Client: The target is the ubiquitin-like protein ATG12 from Metazoa, and the binder is a 79-residue minibinder.

Target sequence: MSLSTEHNSATNSEQENQPDKVILLLKAAGNAPVMKKMKWSVSRKQKIHWVVDFIRKYISCAPSESLFLYVNQCFAPAMDAEIGSLYDCFSVEGKLILHYCKTQAWG

Starting binder: GLGAEAELFNRALAKMSEAQMERYQDYFFDFYKALAQADRTGDERAAIRRMIRILERMRNAGAKSEELRILYERLKRLQ

Predicted structure:
Amino acid sequence: MSLSTEHNSATNSEQENQPDKVILLLKAAGNAPVMKKMKWSVSRKQKIHWVVDFIRKYISCAPSESLFLYVNQCFAPAMDAEIGSLYDCFSVEGKLILHYCKTQAWG
Amino acid sequence: GLGAEAELFNRALAKMSEAQMERYQDYFFDFYKALAQADRTGDERAAIRRMIRILERMRNAGAKSEELRILYERLKRLQ
């Protein structure tokens, strides 16, 4: 169990213990290039569009190429969705798994 | 554009250990964010200023390499 930098004894069960950063696991799908480093610690406040921008630059995606992002290979999150909210709802074993690919739709 | 600058940054990252990548990854996010914002807005001068500040913070935090130094000097000349 990780504590915040403060003595923070969270007794309010309505407010889950929310660390400032969450772990993303970024996995290639389809013909997208596999990242050398796949696990990233990011601020809960980051938006999906910032993650897309990051991925595009890290894998050297050309400006004309499309990049699509999916939560758990299931659905495309909104570009203004907060990573923290997605993590709270969809994380698995302490990681939010996001798949990226250059073709839209699974199929 | 800022393609050469992105390539230098990517080469610096390629030489980092996994521990260094984890330690400095917030700076990587900020740097790539600045590049993406320049593409969207066309305001390269604002992006260059931001990238310079990020590289200074990385250097002060201990992230040093020849590629980062070359990139910093290049951005300073473009400022």
């Amino acid at each position: 169990m990780s504590l915040s930098t403060e003595h923070n004894s969270a007794t309010n069960s309505e407010q889950e213990n929310q660390p400032d950063k969450v772990i993303l696991l970024l996995k290639a799908a389809g013909n997208a290039p596999v990242m050398k480093k796949m696990k990233w610690s990011v601020s809960r406040k980051q938006k999906i569009h910032w993650v897309v921008d990051f991925i595009r630059k890290y894998i050297s995606c050309a400006p004309s190429e499309s990049l699509f992002l999916y939560v758990n290979q299931c659905f495309a999150p909104a570009m203004d969705a907060e990573i923290g909210s997605l993590y709270d709802c969809f994380s698995v074993e302490g990681k939010l798994i996001l798949h990226y690919c250059k073709t839209q739709a699974w199929g | 554009g800022l393609g050469a600058e992105a390539e230098l940054f990517n080469r610096a990252l390629a030489k980092m250990s996994e521990a260094q990548m984890e330690r400095y990854q917030d700076y990587f996010f900020d740097f790539y964010k600045a590049l993406a914002q320049a593409d969207r807005t066309g305001d390269e001068r604002a992006a260059i200023r931001r990238m310079i500040r990020i590289l200074e913070r990385m250097r002060n935090a201990g992230a040093k390499s020849e590629e980062l130094r070359i990139l910093y000097e290049r951005l300073k000349r473009l400022q």

What is the site like?

Consultant: It includes the target's helical residues H49, W50, D53, F54, K57 and Y58, strand residues K21, W40 and S41, and loop residues K36, K37 and S60. Every structure and binding outcome here is computed from a model's assessment of the interface, not measured.

Client: The first trial mutates binder Q25, in helix 2, whose contacts are unknown because the starting complex cannot be modelled reliably. Is predicted binding preserved, improved or reduced following Q25V?

Consultant: Reduced. The variant cannot be placed reliably either, so contacts offer no explanation. The start remains the incumbent, meaning the best design so far.

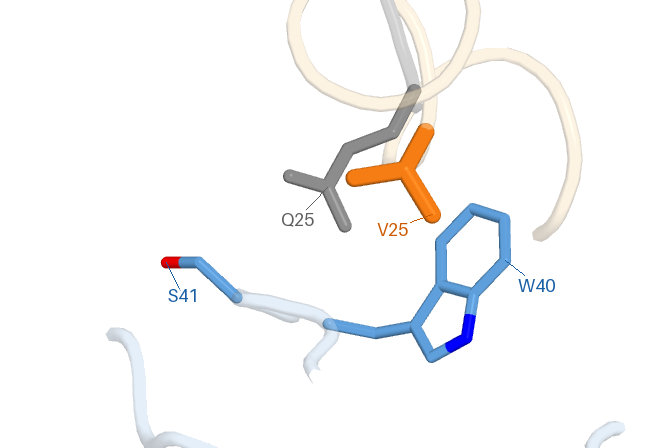
Binder mutation Q25V near target W40 and S41, with the old side chain gray, the new one orange and target residues blue. Throughout, dashed lines are the polar contacts of just the one model drawn; only those that persist from model to model count as bonds in the text.

Client: Neighbouring D26 also has no assignable partner. Is complex formation favoured or disfavoured by D26E?

Consultant: Disfavoured, by prediction. The acid is longer, but with placement still uncertain, the cause is unclear.

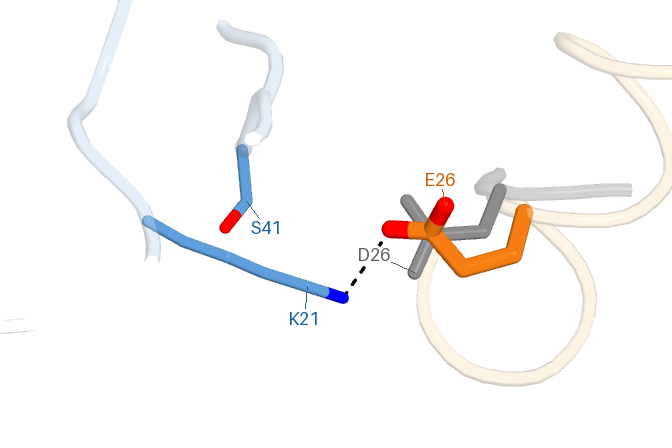
D26E with target K21 and S41.

Client: E22's contacts are likewise unknown. What happens to affinity when E22R is introduced?

Consultant: Predicted affinity falls. The charge reverses, but no dependable structure links that to the result.

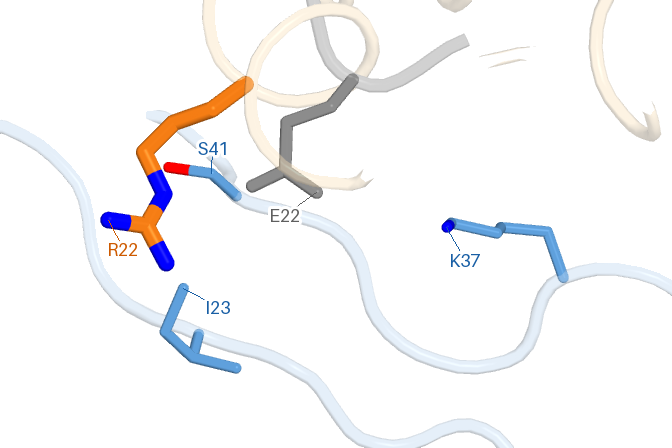
E22R with target I23, K37 and S41.

Client: F29, also in helix 2, has no known partners. Say whether F29L raises binding.

Consultant: It does, by a large predicted margin, and this variant becomes the incumbent. The binder now adopts a well-defined position, with L29 against target W40, W50 and F54. Leucine probably fits this aromatic patch where the bulkier, rigid ring does not.

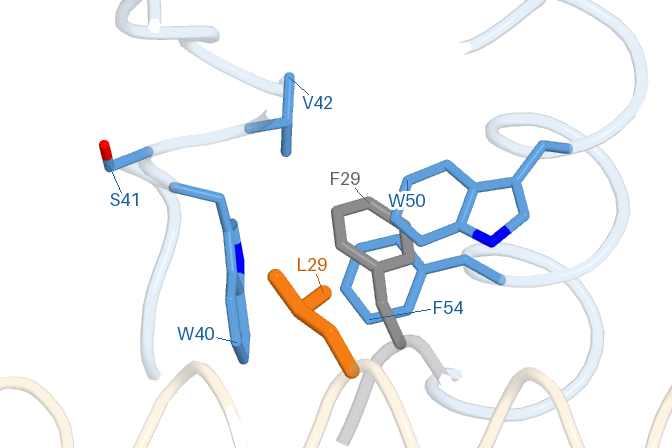
F29L with target W40, S41, V42, W50 and F54.

Client: Binder E22 now forms a salt bridge with target K37. True or false: the E22D variant binds less tightly than the incumbent.

Consultant: False; it is predicted to bind more tightly, and the mutation is kept. D22 retains the bridge, although binder L13 loses its backbone hydrogen bond to target K36. The shorter acid may hold the lysine with less loss of flexibility.

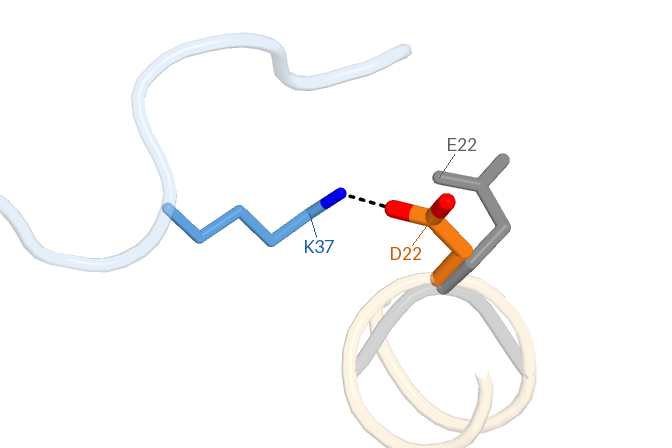
E22D with target K37.

Client: In helix 1, N10 hydrogen-bonds to target S60 and the backbone of K57 and Y58. Would the N10T variant bind less well than the incumbent?

Consultant: Yes, far less well in the model. T10 has no lasting contact, though binder M21 now meets target K36. Threonine presumably lacks the reach and amide group needed for those hydrogen bonds.

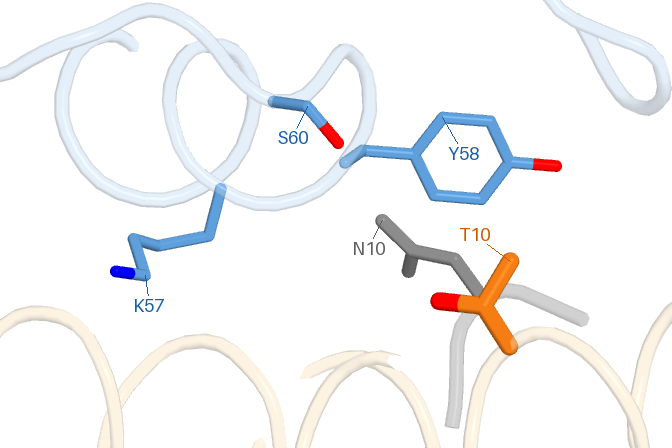
N10T with target K57, Y58 and S60.

Client: The binder's R57, in helix 3, makes no consistent target contact. Is binding preserved, improved or reduced following R57K?

Consultant: Preserved, as computed. Lysine keeps the charge and also stays off the target, which probably explains it. The incumbent retains arginine.

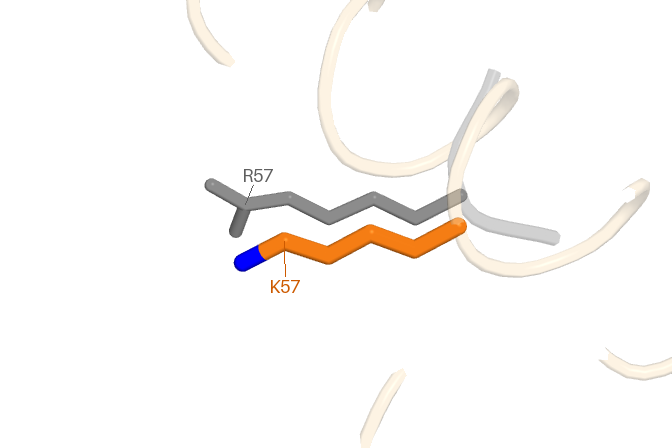
R57K, with no target residue close enough to draw.

Client: L13, in helix 1, rests against target Y58. Is complex formation favoured or disfavoured by L13Q?

Consultant: Disfavoured, the prediction says. Q13 still touches Y58 and adds a hydrogen bond to it, and binder A36 reaches target K57, but binder N10 loses its bond to Y58's backbone. The new contacts may not repay that loss and the burial of a polar group.

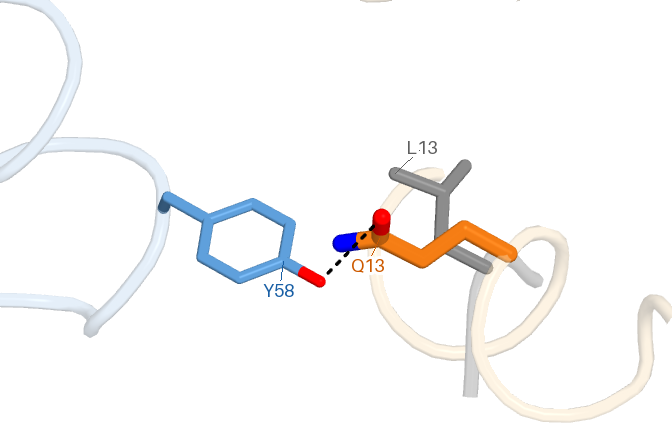
L13Q with target Y58.

Client: F28, in helix 2, lies against target W40. What happens to affinity when F28I is introduced?

Consultant: Predicted affinity rises, and the mutation is carried forward. I28 still touches W40, binder M21 gains contact with target W40 and Y58, and binder L13 recovers its backbone bond to target K36. The smaller side chain seems to let its neighbours settle closer.

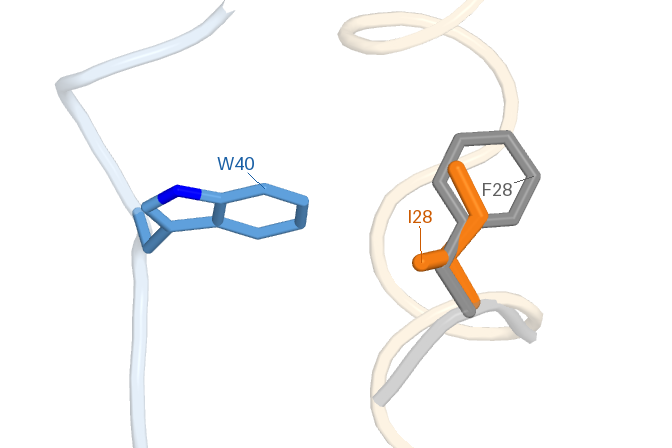
F28I with target W40.

Client: D30 shares that helix but has no regular target partner. Say whether D30E raises binding.

Consultant: It doesn't; modelled binding is flat, so D30 stays. E30 finds no partner either, so its extra length probably goes unused.

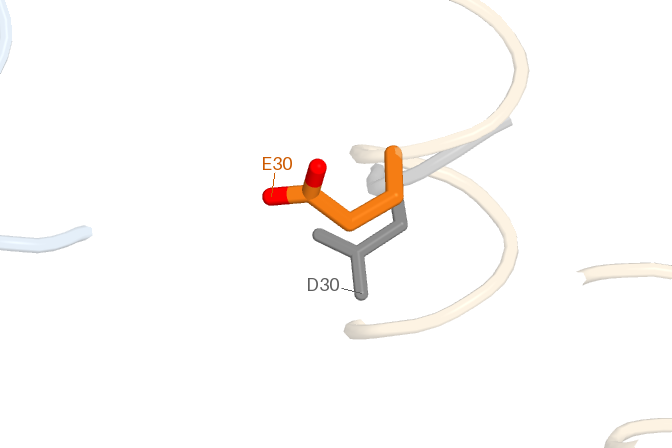
D30E, with no target residue near enough to show.

Client: Binder M21, in helix 2, nestles among target K36, K37, W40 and Y58. True or false: the M21D variant binds less tightly than the incumbent.

Consultant: True, it is expected to bind far less tightly. The model can no longer place the binder with confidence. A short, charged side chain is probably a poor substitute for methionine against aromatic rings and the hydrocarbon stems of lysines.

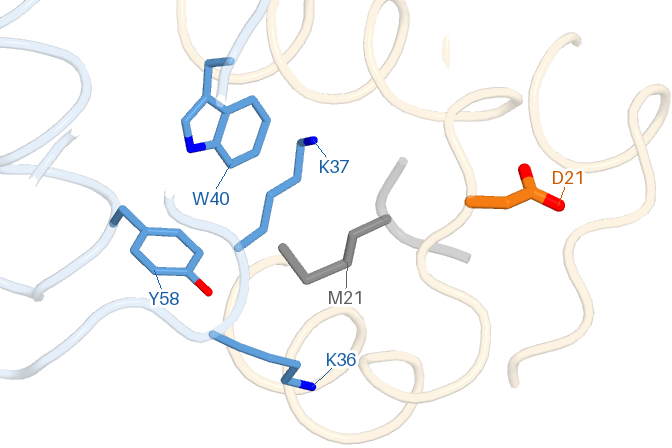
M21D laid onto the earlier design's pose, with target K36, K37, W40 and Y58.

Client: Further along, Y32 contacts target F54, K57 and Y58. Would the Y32D variant bind less well than the incumbent?

Consultant: Yes, far less well by prediction, and no reliable bound arrangement emerges. Aspartate likely removes a broad packing surface and puts charge beside aromatic rings, a cost the nearby lysine apparently cannot offset.

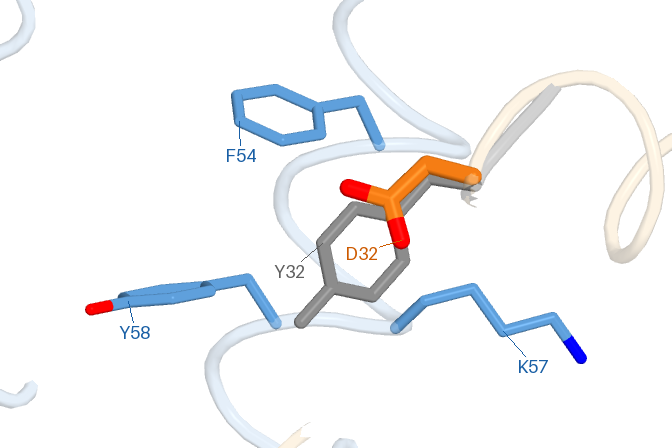
Y32D laid onto the earlier design's pose, with target F54, K57 and Y58.

Client: In the incumbent, D26 forms a salt bridge with target K21. Is binding preserved, improved or reduced following D26E in this background?

Consultant: Reduced again, according to the model. E26 keeps the bridge, so the contacts do not explain the drop.

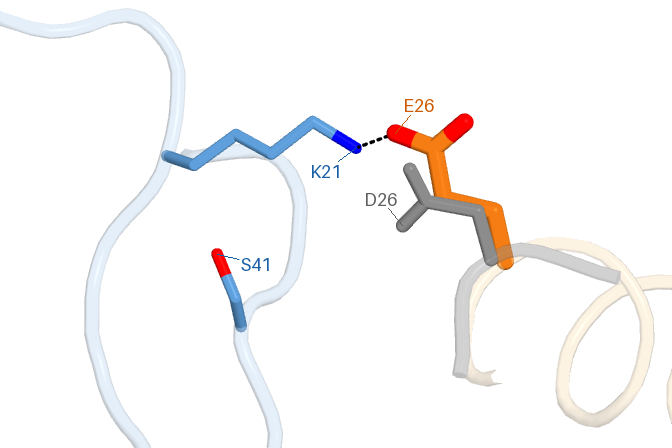
D26E with target K21 and S41.

Client: Binder D22 pairs with target K37. Is complex formation favoured or disfavoured by D22P?

Consultant: Strongly disfavoured in the prediction, and the binder's placement becomes uncertain. Proline removes the charge and may distort helix 2; this trial cannot separate those effects.

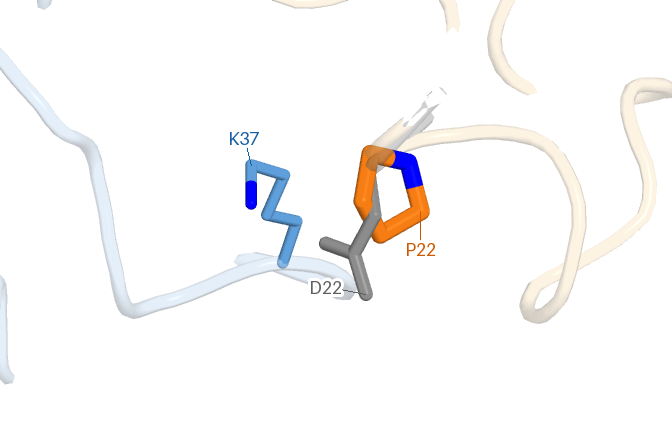
D22P laid onto the earlier design's pose, with target K37.

Client: Binder A36, in helix 2, touches target D53. What happens to affinity when A36I is introduced?

Consultant: Computed affinity rises, making this the incumbent. I36 keeps D53 and also reaches target W50, F54 and K57. The larger hydrophobic side chain probably fills space that alanine leaves empty.

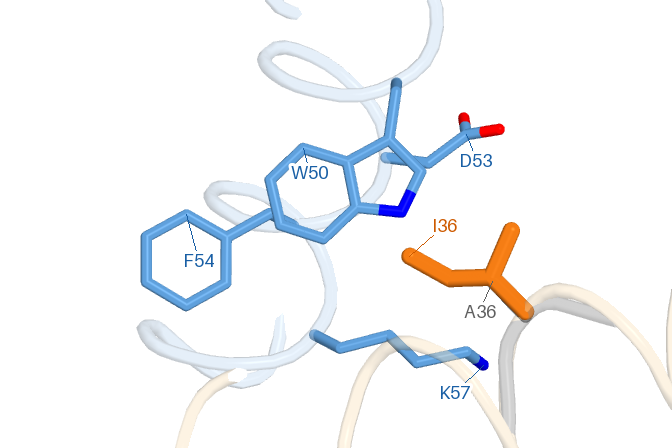
A36I, the old binder laid onto the new pose, with target W50, D53, F54 and K57.

Client: A14, in helix 1, makes a backbone hydrogen bond to target K36. Say whether A14T raises binding.

Consultant: It doesn't; predicted binding is about level, so alanine stays. T14 makes the same bond, which presumably depends little on the side chain.

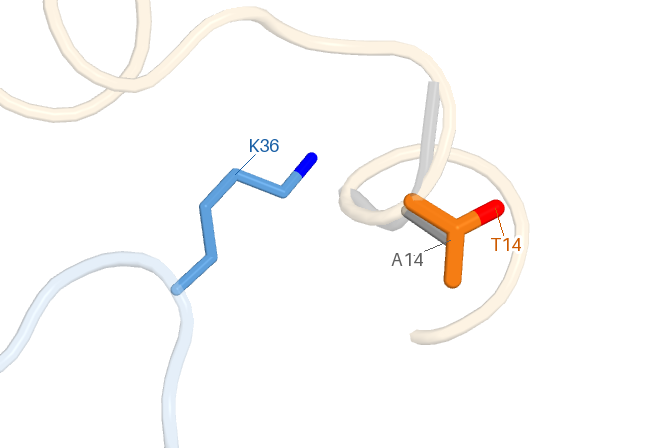
A14T with target K36.

Client: Which design is best overall?

Consultant: The E22D/F28I/F29L/A36I variant, which has a confidently modelled interface and is predicted to bind far better than the start.

Its sequence: GLGAEAELFNRALAKMSEAQMDRYQDYILDFYKALIQADRTGDERAAIRRMIRILERMRNAGAKSEELRILYERLKRLQ

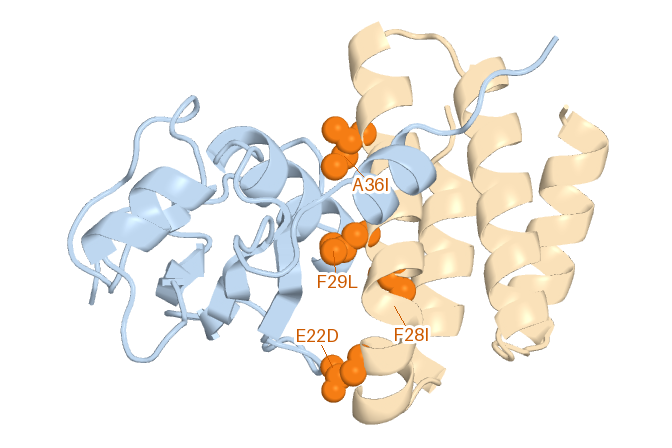
The whole final complex, target pale blue and binder pale orange, with side chains that differ from the start as orange spheres.

Client: What does this target want from a binder?

Consultant: The predictions favour a hydrophobic face on helix 2, made of M21, I28, L29, Y32 and I36, covering target W40, W50, F54 and Y58. Size matters locally: aliphatic side chains do better than phenylalanine at binder positions 28 and especially 29, while isoleucine does better than alanine at 36.

Around that face, they favour the amide of binder N10 for target S60 and the nearby backbone, leucine at 13 against target Y58, and aspartate over glutamate at 22 and 26, facing target K37 and K21. Binder Q25, which fares better than valine in the starting background, ends up hydrogen-bonded to target S41's backbone. Binder D39 and R40 form salt bridges with target K57 and D53, though no trial tests them.

Conservative changes at binder positions 14, 30 and 57 make little predicted difference. The predictions argue against aspartate at 21 or 32, proline or arginine at 22, threonine at 10, and giving up leucine at 13 for glutamine's extra hydrogen bond.